User: The surface this nanobody covers is a helical face of a DUF2383 domain-containing protein from Alphaproteobacteria.

Target: MTTQSTISTLNGLIKTTLDSMKGYEDAAKDAESTQFATMFAEFARDRSAAASDLQAEVRRLGGTPEDDSSFLAAAHRTFMDLKQAITGKDDKAIIQEVERGEDHIKAKFEDALRDSELEPSSRSAVEKAFVSVKEGHDKMSALKHSIA

Starting binder: DVQLVESGGGSVQAGGSLRLSCAASGKTFSIIAMGWFRQAPGKEREGVAAGITSGGPTYYADSVKGRFTVSLDNAENTVYLQMNSLKPEDTALYYCAAAGLGGGYYSGQGFFDYWGQGTQVTVSS

Computed backbone of the complex, before any changes:
Amino acid sequence: MTTQSTISTLNGLIKTTLDSMKGYEDAAKDAESTQFATMFAEFARDRSAAASDLQAEVRRLGGTPEDDSSFLAAAHRTFMDLKQAITGKDDKAIIQEVERGEDHIKAKFEDALRDSELEPSSRSAVEKAFVSVKEGHDKMSALKHSIA
Amino acid sequence: DVQLVESGGGSVQAGGSLRLSCAASGKTFSIIAMGWFRQAPGKEREGVAAGITSGGPTYYADSVKGRFTVSLDNAENTVYLQMNSLKPEDTALYYCAAAGLGGGYYSGQGFFDYWGQGTQVTVSS
Repeated sequence: MTTQSTISTLNGLIKTTLDSMKGYEDAAKDAESTQFATMFAEFARDRSAAASDLQAEVRRLGGTPEDDSSFLAAAHRTFMDLKQAITGKDDKAIIQEVERGEDHIKAKFEDALRDSELEPSSRSAVEKAFVSVKEGHDKMSALKHSIA
Repeated sequence: DVQLVESGGGSVQAGGSLRLSCAASGKTFSIIAMGWFRQAPGKEREGVAAGITSGGPTYYADSVKGRFTVSLDNAENTVYLQMNSLKPEDTALYYCAAAGLGGGYYSGQGFFDYWGQGTQVTVSS
């Protein structure tokens, strides 16, 4: 309905998507398996691309796109370093923890797509980004279950 | 498991102060970070402040820097949020959150495993 409401929704998704990107970057750094590290880095690139697409839509609407993750991104590396100093590295644990974050971002996109106030062009941009998000979520969920 | 109970919410006039408390109980030895989130009606839940239970840096949303202070008391398994110079825009349901050793590789709200029920803060003009 309103352009400002749409911009607010898109910026919320941009922050969430950048949070996911940073999480995958950290997972790639922490993974012991080269195959998992490569996979996590690929998903980080996919999240970066999705965020760029959403940022472009905010600009098209005349808004100022978010270009940073949530305020906790600055803290996240420190929290993960502390955690790993206590527990050690474990690729199975990393996969489980990444998948938990994937549930969160998937839910955020689903909530936004239920918003009847999105303009058709903005809804299309969110749907495009959601394809990438859902694909990553589904792959991580399957991987999590295969290692259980 | 871990239970989080917030207290200290209430109504104040703009410019006033409130101090929120959140007590953690249960298997608290695994908690490595605690923080505060808030949600105003019709808005997304947003992060406010966070810190490390063992001591270390604290982190704040830009909208509250200089006005809010988070502190943690490991001996009491309690996190506090001192809110000064309150504005009507700070009106929200404030949630305590905690991250354990099983926390995720998601740098936002998904990092936190445990959540309280929330305490209402209302700031009138």

How should I read the comparisons?

Model: All structures and binding outcomes here are computed estimates, and none has been measured. Each mutant is built on the running best and compared with it. Swaps are always in the binder, and numbering is sequential along each chain, not by an antibody scheme.

User: In CDR3, Leu101 touches target Ile86 and Thr87, and its backbone hydrogen-bonds to Lys83. Gly110 has no steady contact. Are L101F and G110L likely to reinforce the interaction?

Model: No, they likely undermine it. The mutant has no reliable pose, so crowding by the larger side chains is only a guess.

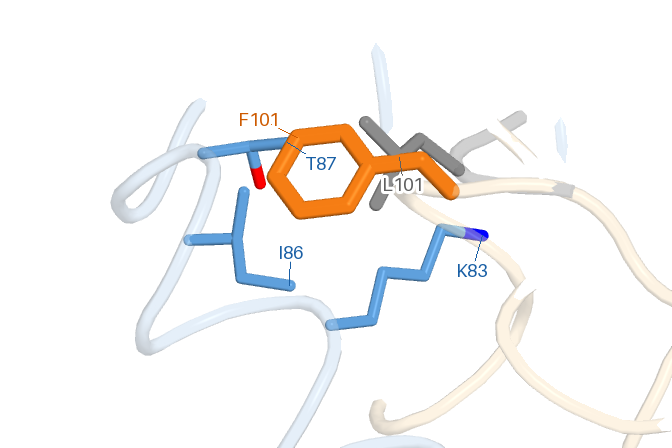
L101F overlaid on the earlier pose near target Lys83, Ile86 and Thr87, with the old side chain gray, the new orange and target residues blue. Dashes in these pictures mark polar contacts in a single prediction; the text follows the consensus of the predictions, so the two can differ.

User: Gly104 grazes target Met80, Lys83, Glu97 and Arg100, while Asp113 forms a salt bridge with Arg100. What is your verdict on G104A with D113A?

Model: Unfavourable; predicted binding goes down, and the pose is uncertain. Alanine cannot keep the salt bridge, which may contribute.

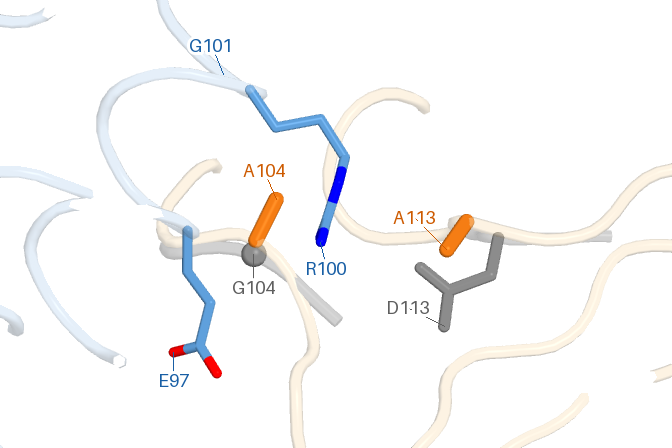
G104A and D113A with target Glu97, Arg100 and Gly101.

User: Ile32 in CDR1 rests against target Leu82 and Lys83, and Gly108 brushes Asp19 and Leu72. Could I32A with G108F cost some grip?

Model: Yes, the modelled grip loosens, with no dependable pose. Alanine may give up packing, or phenylalanine may lack room.

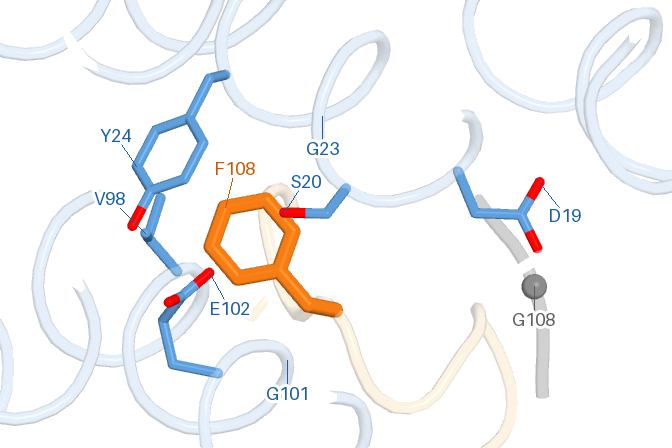
G108F overlaid on the earlier pose near target Asp19, Ser20 and Tyr24.

User: Ile52 in CDR2 contacts target Phe79, and Ser107 contacts His76. What happens with I52Y and S107I?

Model: Predicted binding gets weaker, and the binder's placement is unclear. Tyrosine may be too bulky, or isoleucine too hydrophobic for its surroundings.

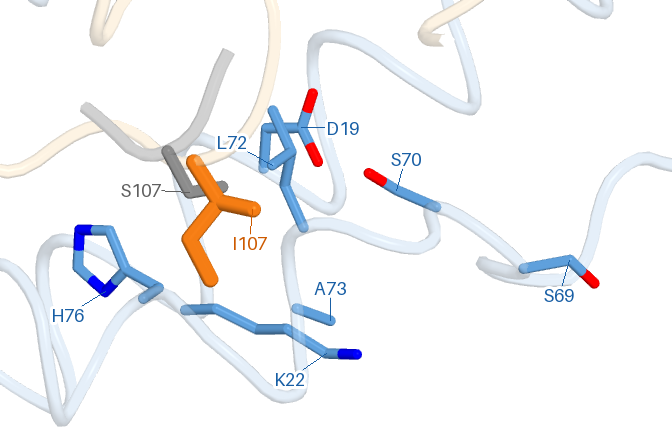
S107I with target Asp19, Lys22 and His76.

User: Gly102's backbone hydrogen-bonds to target Arg100. Tyr105 lies against target Gly23, Asp26, Ala27, Asp30, Met80, Ile94 and Val98, hydrogen-bonding to Asp30 and Gln84. Would G102Y with Y105L hurt?

Model: Yes, it is predicted to hurt, and no trustworthy pose emerges. Leucine lacks tyrosine's reach and hydroxyl, though either swap could be responsible.

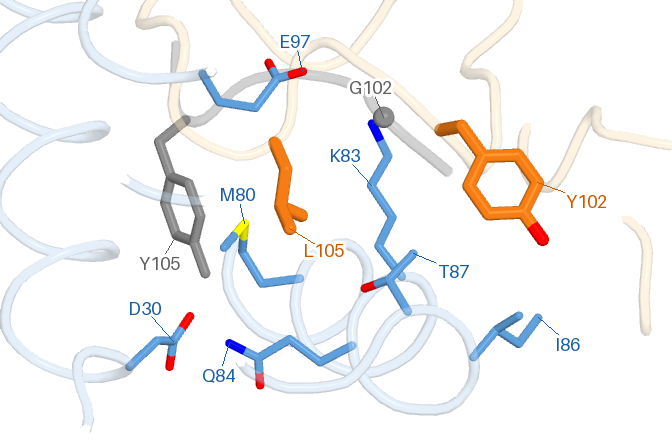
Y105L and G102Y with target Asp30, Lys83 and Gln84.

User: Tyr59 in CDR2 covers target Phe71, Ala74, Ala75 and Phe79, and Leu101 sits by Ile86 and Thr87. Do Y59R and L101F make the binder stick better?

Model: No, predicted binding is worse, with the pose in doubt. A charge plausibly suits that nonpolar patch poorly, but L101F is untested alone.

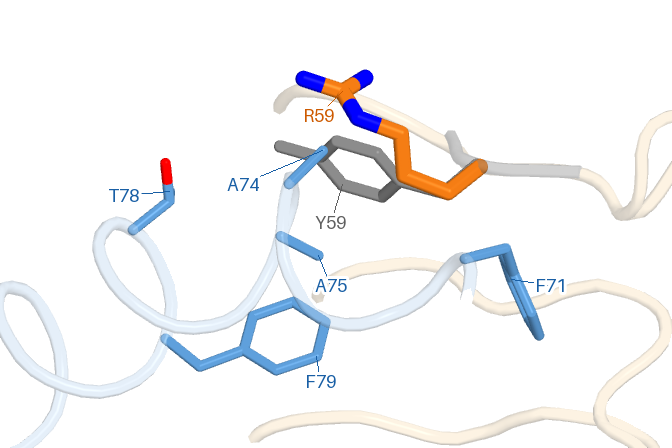
Y59R overlaid on the earlier pose near target Phe71, Ala75 and Phe79.

User: Tyr59 covers that same patch, and Gly103's backbone hydrogen-bonds to target Lys83. Are Y59T and G103E likely to strengthen the interaction?

Model: No, they likely undermine it severely, leaving no credible pose. Threonine offers less surface, and glutamate may restrict a backbone shape that glycine allows.

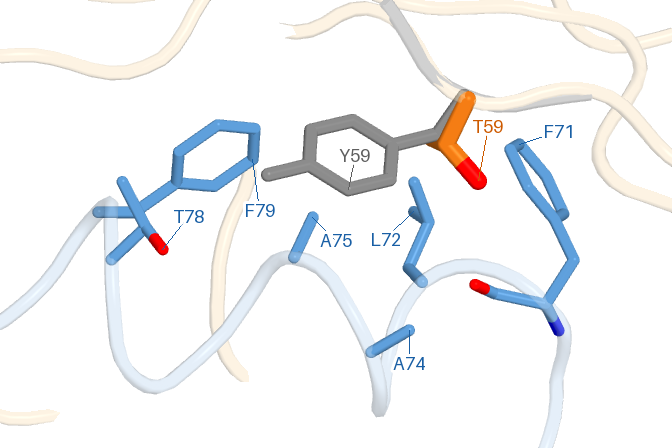
Y59T overlaid on the earlier pose near target Phe71, Ala75 and Phe79.

User: Gly103 bonds to target Lys83, and Phe112 leans on Leu72. How would you judge G103K with F112Y?

Model: Unfavourable; computed binding falls and the pose is unresolved. Both charges at binder position 103 accompany losses, hinting that glycine itself matters, though neither comes alone.

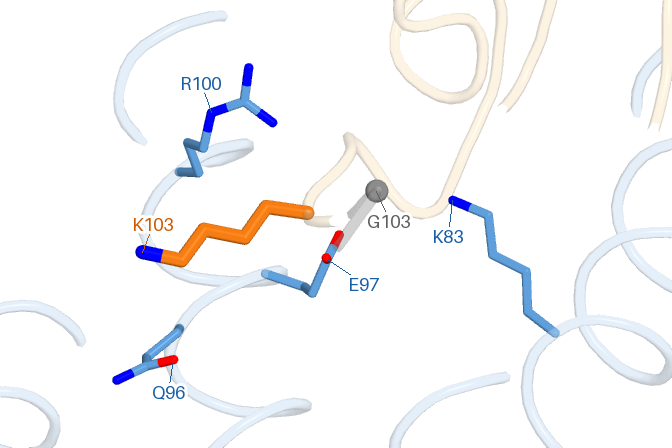
G103K with target Lys83, Glu97 and Arg100.

User: Ala50 in CDR2 touches target Phe71, and Tyr105 bonds to Asp30 and Gln84. Could A50Q with Y105K loosen the grip?

Model: Yes, it is expected to loosen, with no settled pose. Lysine might pair with the target's acids, but probably cannot replace the ring's packing.

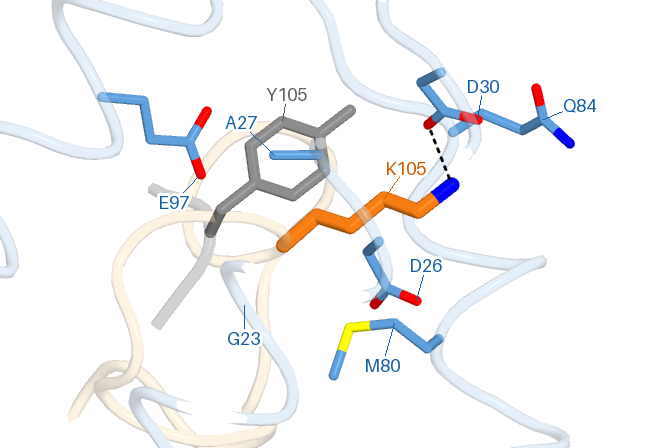
Y105K with target Asp26, Asp30 and Gln84.

User: Ile32 meets target Leu82 and Lys83, and Ala50 meets Phe71. What if we go with I32Y and A50F?

Model: Modelled binding weakens, and the pose is unreliable. These sites may be too tight for aromatic rings.

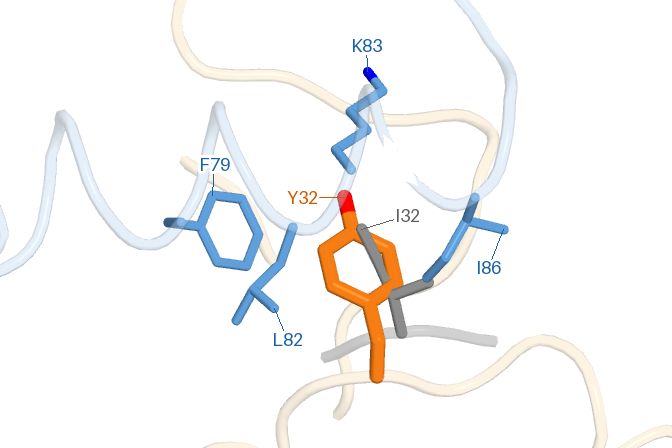
I32Y with target Phe79, Leu82 and Lys83.

User: Gly102 bonds through its backbone to target Arg100, and Ser107 touches His76. Would G102S with S107H hurt sticking?

Model: No, it should help, according to the prediction. His107 contacts target Asp19, Lys22, Ala73 and His76, and hydrogen-bonds to Asp26 and His76. Gly104 gains a backbone bond to target His76, while Ser102 only skims Lys83 and Arg100. Histidine's polar ring plausibly suits this charged patch better than isoleucine, though neither swap is isolated. This mutant becomes the running best.

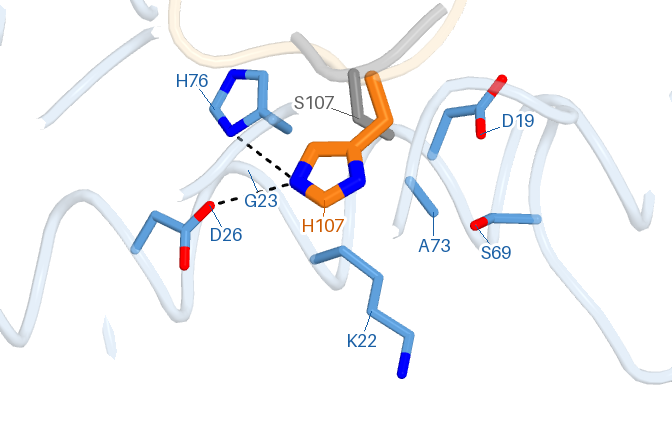
S107H with target Asp19, Lys22, Asp26 and His76.

User: Tyr105 still bonds to target Asp30 and Gln84, and Gly108 grazes Asp19 and Leu72. Do Y105I and G108R improve sticking?

Model: No, predicted binding is far worse, without a convincing pose. Isoleucine cannot make those side-chain bonds, and arginine may crowd the loop.

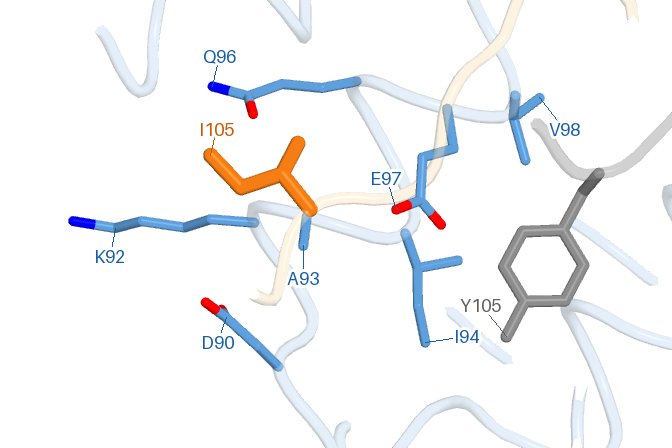
Y105I overlaid on the earlier pose near target Ile94, Glu97 and Val98.

User: From the same Tyr105 and Gly108 contacts, are Y105W and G108K likely to reinforce the interaction?

Model: No, they likely weaken it greatly, and the placement is uncertain. Aromatic character alone may not suffice, or binder position 108 may need glycine.

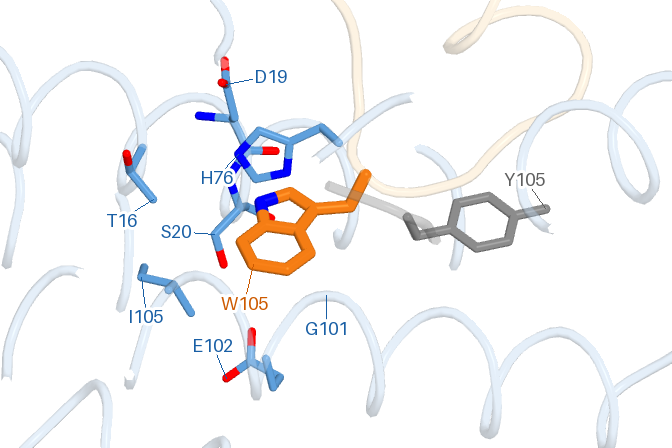
Y105W with target Asp19, Ser20 and His76.

User: Gly104's backbone now bonds to target His76, and Tyr105 bonds to Asp30 and Gln84. What verdict would you give G104Q with Y105D?

Model: Unfavourable; expected binding drops, with no firm pose. Aspartate could repel the target's acids, and glutamine may strain the loop.

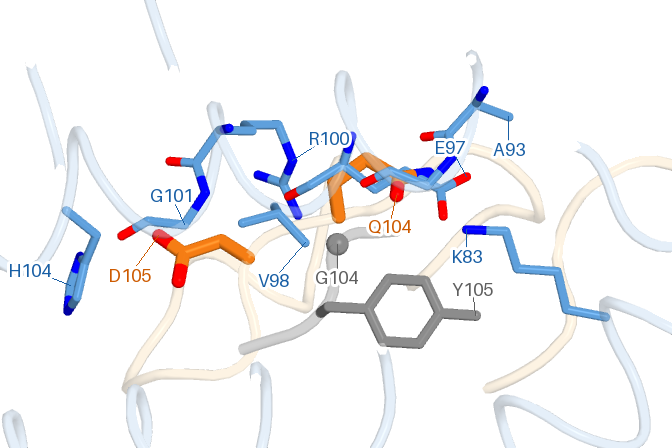
Y105D and G104Q overlaid on the earlier pose near target Lys83, Glu97 and Arg100.

User: Tyr105 has its usual contacts. Tyr106 touches target Asp19, Ser20, Gly101, His104 and Ile105, and bonds to Thr16's backbone. Could Y105R with Y106L cost grip?

Model: Yes, the predicted grip loosens and the pose is doubtful. Losing two neighbouring rings probably removes much of the loop's packing.

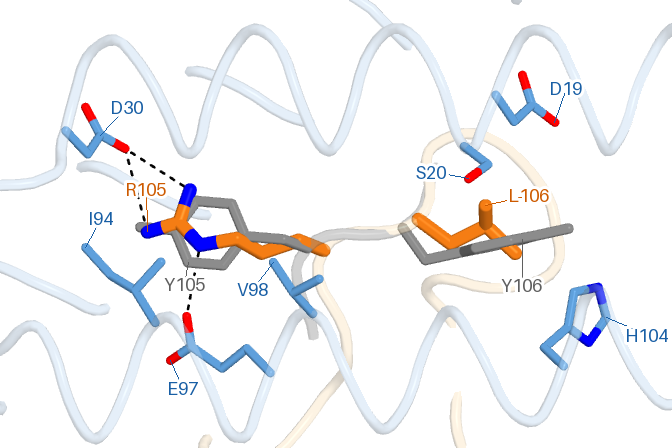
Y105R and Y106L with target Asp19, Ser20, Asp30 and Val98.

User: Tyr106 bonds to target Thr16, and Gly110 has no consistent partner. What happens with Y106F and G110D?

Model: Predicted binding improves. Phe106 loses that bond but nestles against target Ser20, Tyr24, Val98, Gly101 and Glu102, while Asp110 only brushes Arg100 and Gly101. Tyr105 trades target Gly23 for Glu97 and a backbone bond to His76, and His107 gains a backbone bond to Asp19. Without its hydroxyl, the ring may settle better between helices, though Asp110 could contribute. The running best takes both swaps.

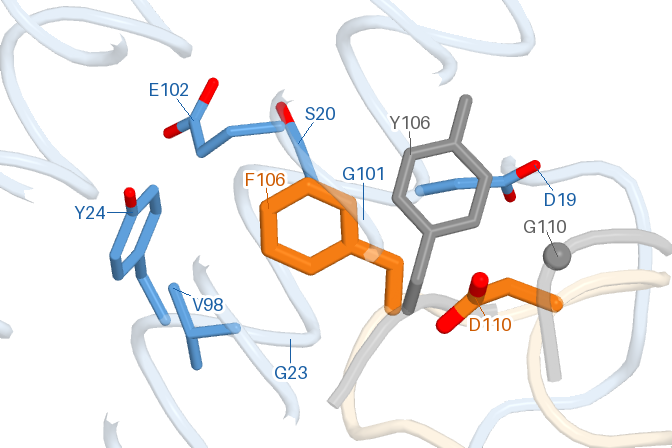
Y106F and G110D with target Ser20, Tyr24, Val98 and Gly101.

User: Ala33 in CDR1 touches target Phe79, and Phe111 touches His76, Phe79 and Met80. Would A33I with F111M hurt?

Model: No, it is predicted to help a great deal. Ile33 reaches target Ala75 as well as Phe79, and Met111 keeps His76 and Phe79. Binder Ile32 and Ala99 now meet Phe79, while Ala50, Ile52 and Tyr59 leave it, and Ile52 gains target Thr78. A larger aliphatic group and a flexible one may together fit Phe79 more snugly. Both join the running best.

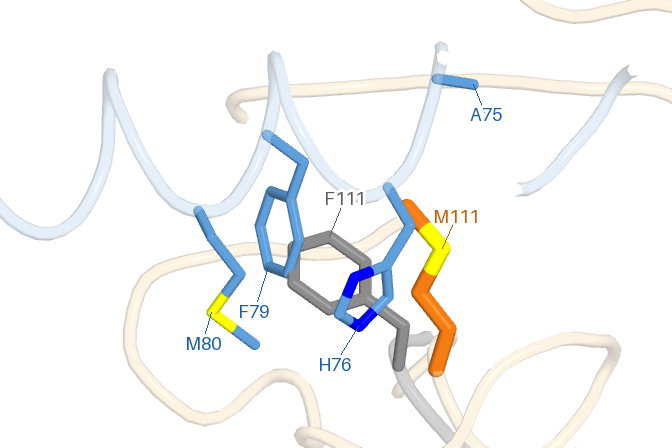
F111M with target Ala75, His76, Phe79 and Met80.

User: Tyr59 now covers target Phe71, Ala74 and Ala75 and hydrogen-bonds to Thr78. Gly108 skims Asp19 and Leu72. Do Y59F and G108A make the binder stick better?

Model: No, predicted binding is much worse. Phe59 keeps the packing but loses the hydrogen bond, and Ala108 presses on target Leu72 and His76. Binder His107 and Met111 gain contacts, but Ile33 leaves target Ala75, Glu44 leaves Gly12, and Tyr105 loses its bond to Gln84. The missing hydroxyl or a displaced loop could be the cause.

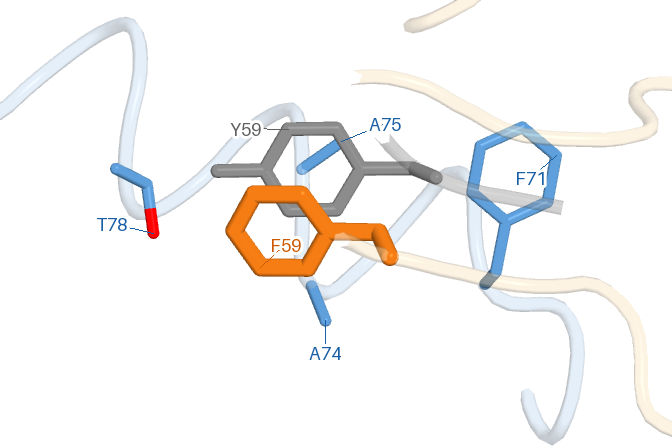
Y59F with target Phe71, Ala74, Ala75 and Thr78.

User: Which design is best overall?

Model: The one carrying A33I, G102S, Y106F, S107H, G110D and F111M. It is predicted to bind far better than the start, with a confidently modelled interface.

Final binder: DVQLVESGGGSVQAGGSLRLSCAASGKTFSIIIMGWFRQAPGKEREGVAAGITSGGPTYYADSVKGRFTVSLDNAENTVYLQMNSLKPEDTALYYCAAAGLSGGYFHGQDMFDYWGQGTQVTVSS

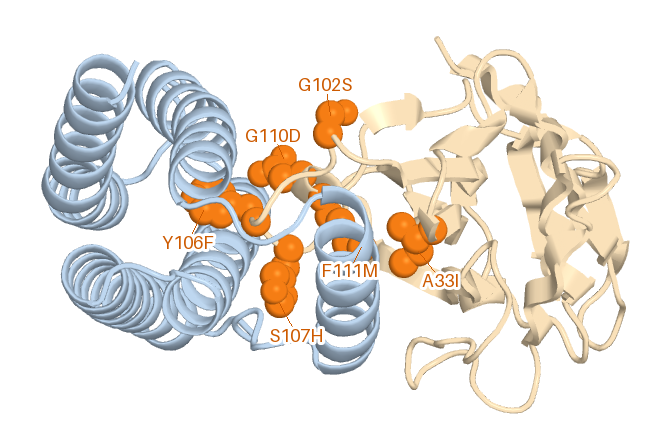
The final complex, with the target pale blue, the binder pale orange and changed side chains as orange spheres.

User: What does this target want from a binder?

Model: The predictions favour a CDR3 anchored by three rings: Tyr105 bonding to target Asp30 and Gln84, Phe106 against Tyr24 and Val98, and polar His107 by Asp26 and His76. The binder's backbone at 101 to 104 bonds to target Lys83, Arg100 and His76, with small residues favoured at 102 to 104.

Around target Phe79, they favour nonpolar, nonaromatic side chains: Ile32, Ile33 and Met111. Nearby, binder Tyr59 supplies a ring for target Phe71 and a hydroxyl for Thr78.

They disfavour replacing binder Tyr59, Tyr105, Gly103, Gly104 or Gly108, and adding rings at 32, 50, 52 or 101. Because every swap comes with a partner, these preferences remain inferences from pairs.